User: The target is the alpha-L-fucosidase C-terminal domain-containing protein from Pricia antarctica.

Target sequence: MKFHFKQGESVRYTKKKDSPSIYAVSLERPKGTMVLDHIQPTEDSQIFMLGYDQPLSYQFTEKKGLVIDITEEVLNTVGESYAYAFKIKGYERN

Starting nanobody, numbered sequentially: QVQLVESGGGLVQPGGSLRLSCAASGSISRINTMGWYRQAPGEQRESVASMDRKGTEDYADSVKGRFTISRDNAKNTVALQMNSLKPEDTAVYYCHAIVSRGYRGIVYWGQGTQVTVSS

This is the structural model for those sequences.
């Protein structure tokens, strides 16, 4: 079983029921950061952008949400796309 | 403020074994995940193996059954036992760690250690 929900007009979340991971898909290319405001990390979270095999640094605050650091190297490796997907392994729904 | 130092690389013949070690030091709050990536010349850095705090292991398909990751949380070290080495395993191997403080996770990398598998 999967479920989906939205963050504004450009971000969609999807998750399988028994998975520890959630995916966030942005229709807009991130610039410097990606902000996800419907989830927060756990102390054991790992965050990836699909197309870039290395984990990304992040910070969550209640005011800003989950802010994921996205360097130019990451964006150049992923390239241009219709959508940009992030895997968050270990999270809690806000 | 966190340093990762790898050791154990070298030259070995196909079918041989090596053991890599990595020690974390510095201002360490909490280590979430430790593991190993590798990069061959002209290629992107790729995952090899990782272990979370609970001891859950994750391996790249290309190394399953040949490589074994281990972790010593008391010493903040991670090791990679590499058996049945193939020329395709030739790369610079990098230790990585995700260090967390509350809801912040920062990725750190070591300097890399060369592994060469050649006749």
């Amino acid at each position: 079983m999967k479920f989906h929900f939205k963050q504004g007009e450009s971000v969609r979340y999807t998750k399988k029921k028994d998975s520890p991971s959630i995916y966030a898909v942005s229709l807009e290319r991130p610039k410097g950061t990606m902000v996800l405001d419907h989830i927060q990390p756990t102390e054991d979270s790992q965050i990836f952008m699909l197309g870039y095999d290395q984990p990304l640094s992040y910070q969550f605050t209640e005011k800003k949400g989950l802010v994921i650091d996205i360097t130019e190297e990451v964006l150049n490796t992923v390239g241009e796309s219709y959508a940009y997907a992030f895997k968050i392994k270990g999270y809690e729904r806000n | 403020q966190v340093q990762l130092v790898e050791s154990g690389g070298g030259l070995v013949q196909p079918g041989g074994s090596l053991r890599l070690s990595c020690a974390a030091s510095g201002s360490i709050s909490r280590i979430n995940t430790m593991g190993w990536y590798r990069q061959a010349p002209g290629e992107q850095r790729e995952s090899v193996a990782s272990m979370d705090r609970k001891g859950t292991e994750d391996y790249a398909d290309s190394v399953k059954g040949r490589f074994t990751i281990s972790r010593d949380n008391a010493k903040n070290t991670v090791a990679l036992q590499m058996n049945s080495l193939k020329p395709e395993d030739t790369a610079v191997y990098y230790c990585h760690a995700i260090v967390s403080r509350g809801y912040r996770g920062i990725v750190y990398w070591g300097q890399g250690t060369q592994v060469t598998v050649s006749s």

Advisor: All structures and binding effects here are computed, not measured.

User: The binder's CDR2 Arg53 grazes target Asp44, while its CDR3 Tyr103 rests on target Pro41 and Phe60, hydrogen-bonding backbone to backbone with the latter. Would Arg53→Lys with Tyr103→Val help or hurt?

Advisor: Hurt, badly, the model predicts. No reliable complex emerges. Valine's branching might disturb the backbone pairing, but either change could be responsible.

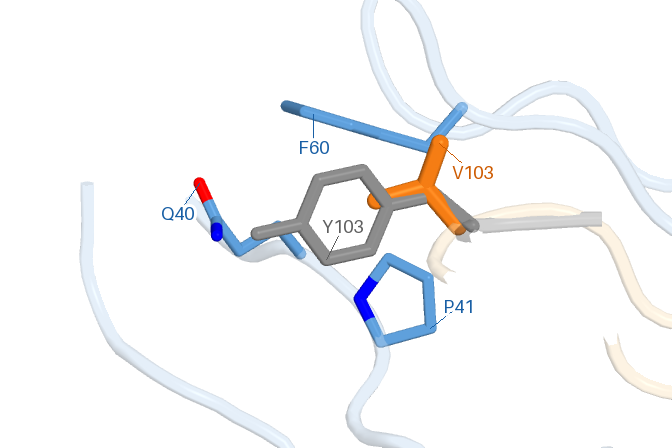
Tyr103→Val near target Gln40, Pro41 and Phe60, with the old side chain gray, the new one orange and the target's residues blue. The close-ups each come from a single predicted structure, whose polar contacts are dashed; the text follows the consensus of the predictions, so the two can differ.

User: CDR1 Asn32 hydrogen-bonds to the target's Glu43, Asp44 and Ser45 backbone, and CDR3 Gly102 brushes target Glu43. Would Asn32→Tyr with Gly102→Glu hurt binding?

Advisor: Yes, it's predicted to hurt severely, leaving no dependable pose. Tyrosine may crowd that acidic target loop, and glutamate may be repelled by it.

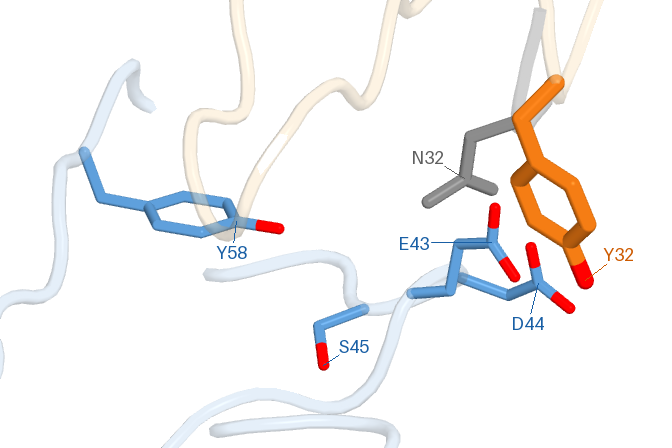
Asn32→Tyr near target Glu43, Asp44 and Ser45.

User: What's your verdict on Arg53→His with Gly105→Glu? Arg53 skims target Asp44, and CDR3 Gly105 pairs with target Tyr58's backbone.

Advisor: A major hindrance, as modelled, with no credible placement. A glycine pressed against a target strand may have no room for a side chain.

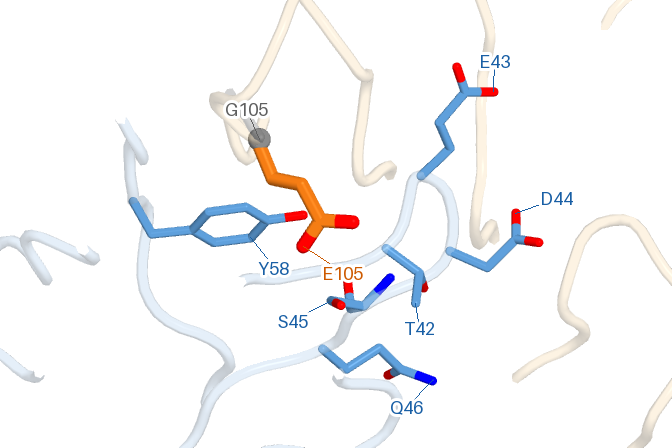
Gly105→Glu laid onto the earlier pose, near target Glu43, Gln46 and Tyr58.

User: Would Asn32→Ser with Tyr103→Gly help or hurt? Asn32 bonds to the target's acidic loop, and Tyr103 lies against target Pro41 and Phe60.

Advisor: Help, by prediction, and this becomes the baseline. Ser32 loses the hydrogen bonds but still touches target Asp44, and Gly103 keeps only the backbone bond to target Phe60. Fewer contacts don't explain a gain, though that pairing evidently needs no ring.

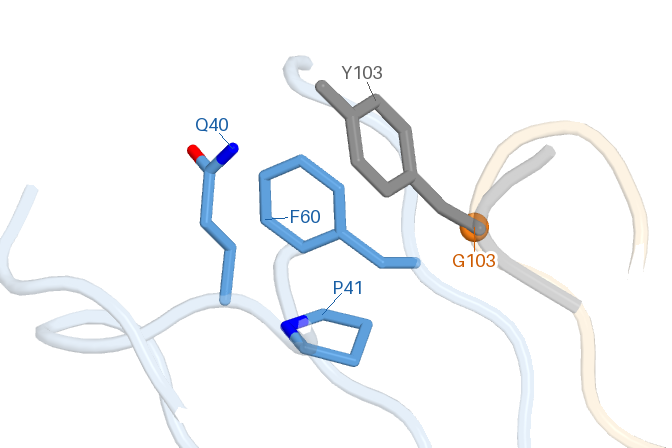
Tyr103→Gly near target Gln40, Pro41 and Phe60.

User: CDR1 Arg30 forms salt bridges with target Glu43 and Asp44, and CDR3 Arg104 leans on target Gln59. Would Arg30→His with Arg104→Tyr hurt?

Advisor: Yes, the predicted loss is large. His30 touches target Glu43 without either salt bridge, and Tyr104 still meets target Gln59. Removing two positive charges facing an acidic surface is the likely cost.

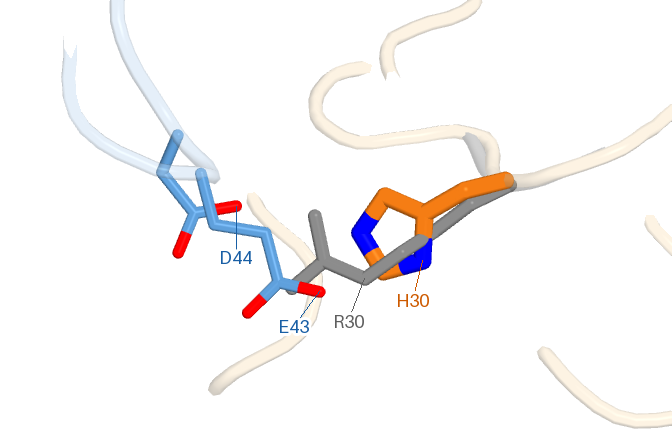
Arg30→His near target Glu43 and Asp44.

User: Are Arg53→Leu and Gly103→Met a help, a hindrance or neither? Arg53 only just reaches target Asp44, and Gly103 bonds to target Phe60's backbone.

Advisor: A predicted hindrance. Leu53 has no lasting contact, while Met103 keeps the backbone bond and adds packing against target Gln40, Pro41 and Phe60. Filling that space brings no net reward in this pair.

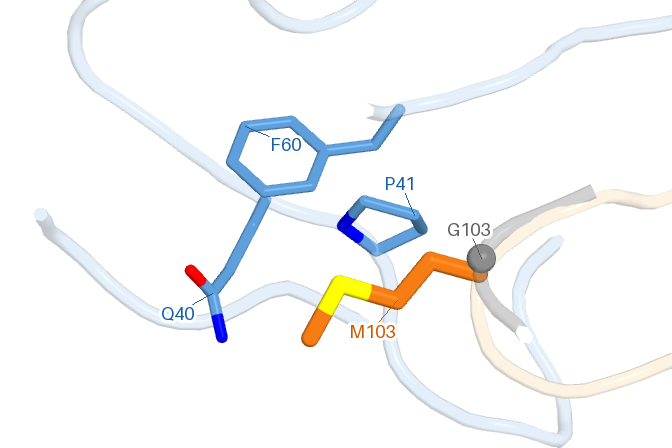
Gly103→Met near target Gln40, Pro41 and Phe60.

User: CDR2 Asp58 grazes target Lys89, and CDR3 Ser100 hydrogen-bonds to target Glu43's backbone. Would Asp58→Glu with Ser100→Arg help or hurt?

Advisor: They're expected to help, and both join the baseline. Glu58 makes a salt bridge with target Lys89. Arg100 makes one with target Glu43, bonds to the target's Thr42 and Glu43 backbone, and lies against its Tyr58. Binder Gln44 gains a bond to target Asp53, though Arg30 loses its Asp44 bridge and Glu43 backbone bond. Longer side chains reaching opposite charges probably explain the gain.

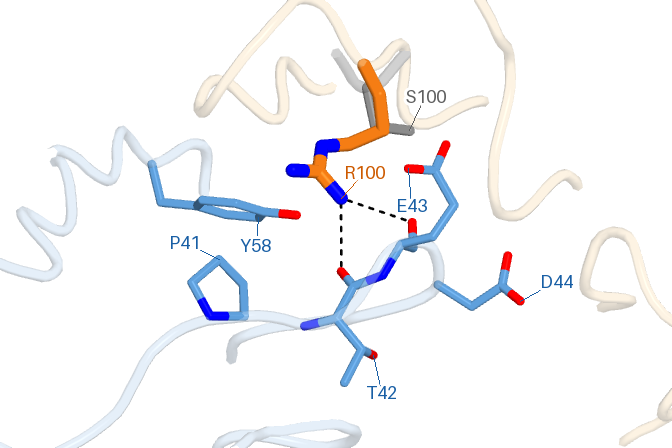
Ser100→Arg near target Thr42, Glu43 and Tyr58.

User: CDR2 Asp52 sits against the like-charged target Asp44, and Gly105 pairs with target Tyr58. Would Asp52→Tyr with Gly105→Ala hurt?

Advisor: Yes, it's predicted to hurt. Tyr52 removes the like charge and hydrogen-bonds to target Lys89. Ala105 keeps the backbone pairing and presses on target Tyr58, which Arg100 no longer touches. Even a methyl may crowd that spot, though Tyr52 could also contribute.

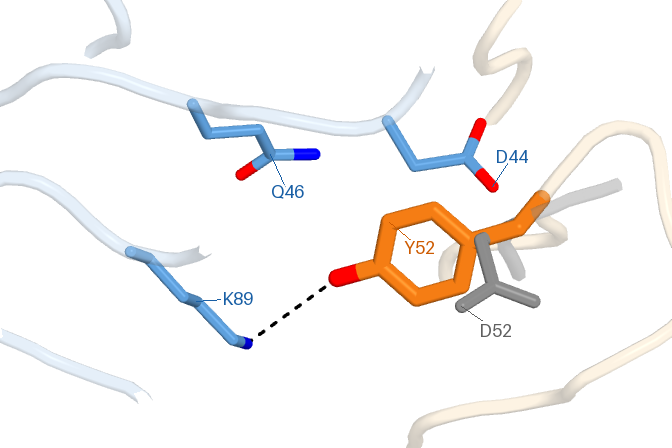
Asp52→Tyr near target Asp44, Gln46 and Lys89.

User: Your verdict on Ser32→Gly with Ile98→Ser? Ser32 now lightly touches target Glu43 and Asp44, and CDR3 Ile98 rests on target Gln46.

Advisor: A large hindrance, computationally. Gly32 merely brushes target Asp44, and Ser98 hydrogen-bonds to target Gln46. Arg100 shifts toward target Pro41, giving up Tyr58 and the Glu43 backbone, and Arg30 loses its packing on target Glu43. The smaller residues may leave the binder's loops poorly supported.

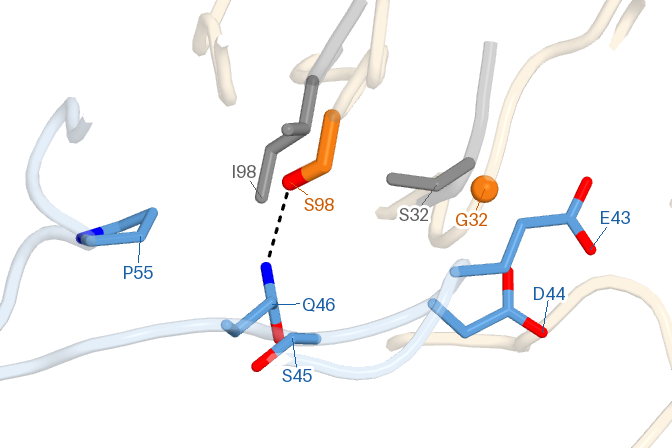
Ile98→Ser and Ser32→Gly near target Glu43, Asp44 and Gln46.

User: CDR1 Thr33 touches target Gln46, and Gly105 bonds to target Tyr58. Would Thr33→Asn with Gly105→Glu help or hurt?

Advisor: Hurt greatly, the prediction says, with no trustworthy complex. This repeats the earlier result with Glu105, so it reveals little about Asn33.

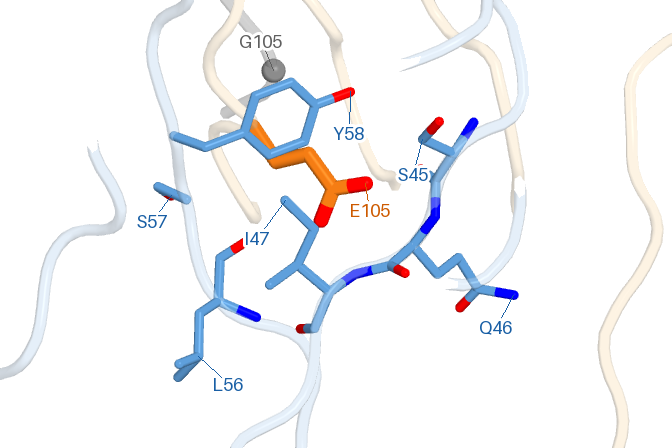
Gly105→Glu laid onto the earlier pose, near target Gln46, Ser57 and Tyr58.

User: Arg30 forms a salt bridge with target Glu43, and Arg53 skims target Asp44. Would Arg30→Lys with Arg53→Phe hurt?

Advisor: No, likely no real effect in the model, and the baseline stays. Lys30 preserves the salt bridge, and Phe53's backbone bonds to target Asp44. This suggests that charge is what matters at 30, and that Arg53's side chain is dispensable.

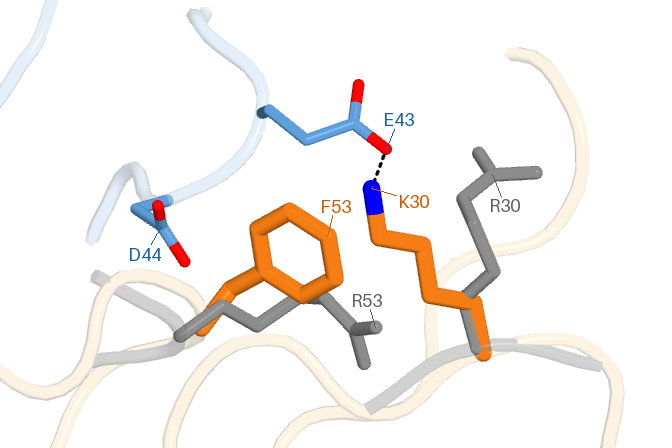
Arg30→Lys and Arg53→Phe near target Glu43 and Asp44.

User: How do you judge His96→Tyr with Gly105→Glu? CDR3 His96 brushes target Gln46 and Pro55, and Gly105 pairs with target Tyr58.

Advisor: A severe predicted hindrance, with no convincing pose. Glu105 has now done this alongside three different changes, making it the probable cause and leaving Tyr96 unjudged.

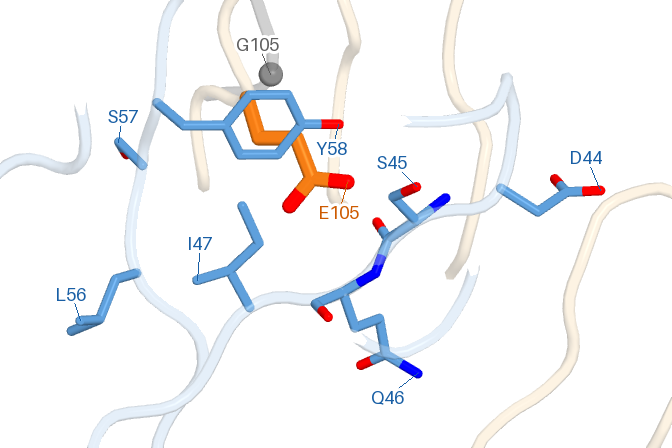
Gly105→Glu laid onto the earlier pose, near target Gln46, Leu56 and Tyr58.

User: Glu58 pairs with target Lys89, and Gly103 with target Phe60's backbone. Would Glu58→Asp with Gly103→Gln help or hurt?

Advisor: Hurt, as computed. Asp58 manages the salt bridge here, and Gln103 keeps the backbone bond while touching target Phe60, but Arg100 leaves target Tyr58. As with methionine, a side chain at 103 may suit the loop less than glycine, though the shorter acid could matter too.

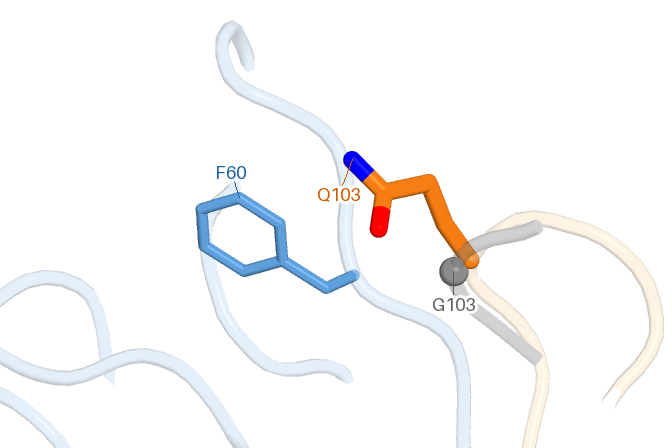
Gly103→Gln near target Phe60.

User: Thr33 and Ile98 both rest on target Gln46. Would Thr33→Ile with Ile98→Arg hurt?

Advisor: Yes, heavily, by prediction, and no reliable pose remains. A long, charged arginine may fit poorly there, but this round cannot separate the two changes.

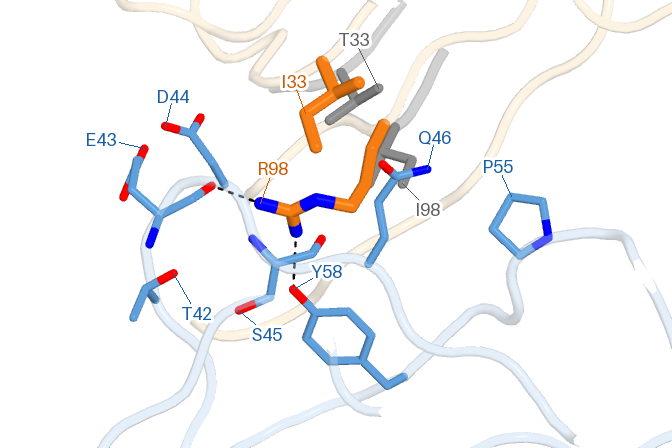
Ile98→Arg and Thr33→Ile near target Gln46, Pro55 and Tyr58.

User: Arg104 leans on target Gln59, and Gly105 bonds to target Tyr58. Are Arg104→Asn and Gly105→His a help, a hindrance or neither?

Advisor: A large predicted hindrance. Asn104 still touches target Gln59, and His105 adds packing and a hydrogen bond to target Tyr58. However, Arg100 loses that tyrosine and its bonds to the target's Thr42 and Glu43 backbone. Histidine probably displaces it, and losing Arg104's charge may add to the cost.

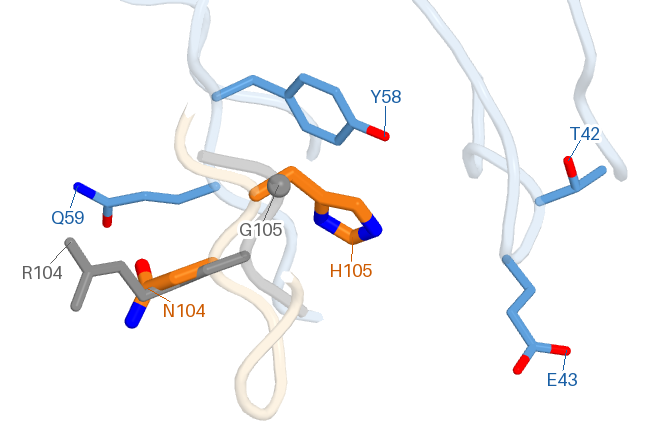
Gly105→His and Arg104→Asn near target Glu43, Tyr58 and Gln59.

User: Thr33 touches target Gln46, and Asp52 sits against target Asp44. Would Thr33→Ile with Asp52→Thr help or hurt?

Advisor: Help, the model predicts, and both are kept. Ile33 lies against target Gln46, which Ile98 stops touching, and Thr52 meets target Asp44 without a like charge. Relieved repulsion and a snugger fit are both plausible. Since Ile33 is tolerated here, Arg98 becomes the likelier cause of that earlier loss.

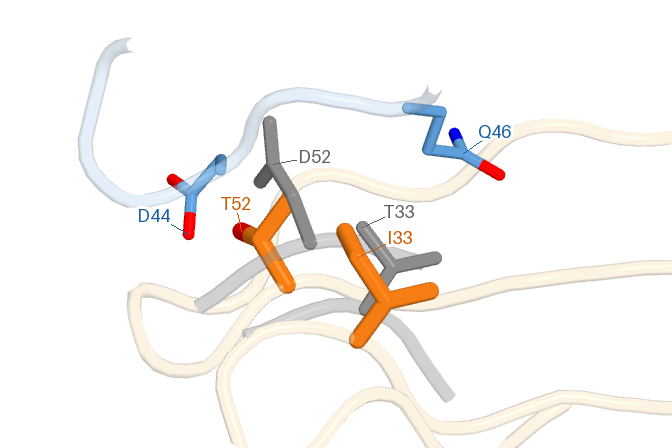
Thr33→Ile and Asp52→Thr near target Asp44 and Gln46.

User: Which design is best overall?

Advisor: This last one, carrying Asn32→Ser, Thr33→Ile, Asp52→Thr, Asp58→Glu, Ser100→Arg and Tyr103→Gly. It is predicted to bind far better than the start, with a confidently modelled interface.

Final sequence: QVQLVESGGGLVQPGGSLRLSCAASGSISRISIMGWYRQAPGEQRESVASMTRKGTEEYADSVKGRFTISRDNAKNTVALQMNSLKPEDTAVYYCHAIVRRGGRGIVYWGQGTQVTVSS

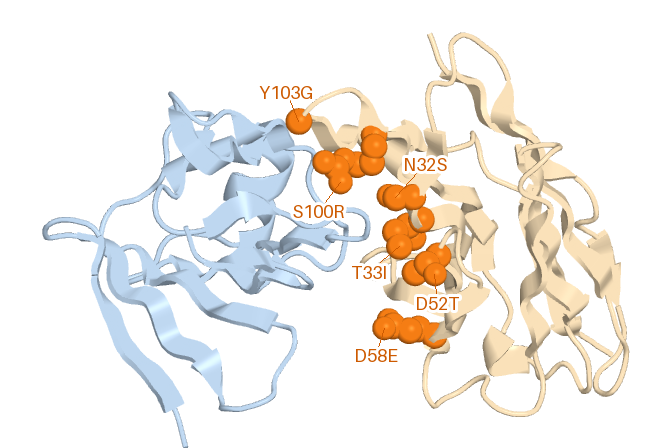
The final complex, with the target pale blue, the binder pale orange and the side chains that differ from the start as orange spheres.

User: What does this target want from a binder?

Advisor: The predictions favor CDR3 running along the target's Ser57 to Phe60 backbone, with glycine at binder positions 103 and 105 and Val107 against target Pro55 and Leu56. Framework Tyr37, Arg45 and Trp109 cover target Gln54 and Pro55.

They also favor matched charges: arginine or lysine at binder position 30 and arginine at 100 for target Glu43, and glutamate at 58 for target Lys89. Small neutral residues at 32 and 52, serine and threonine, suit the area by target Asp44, and isoleucine at 33 suits target Gln46.

Avoid side chains at 105, especially glutamate, and be wary of replacing Ile98 or Arg104 or dislodging Arg100. Because changes came in pairs, these individual preferences remain inferences.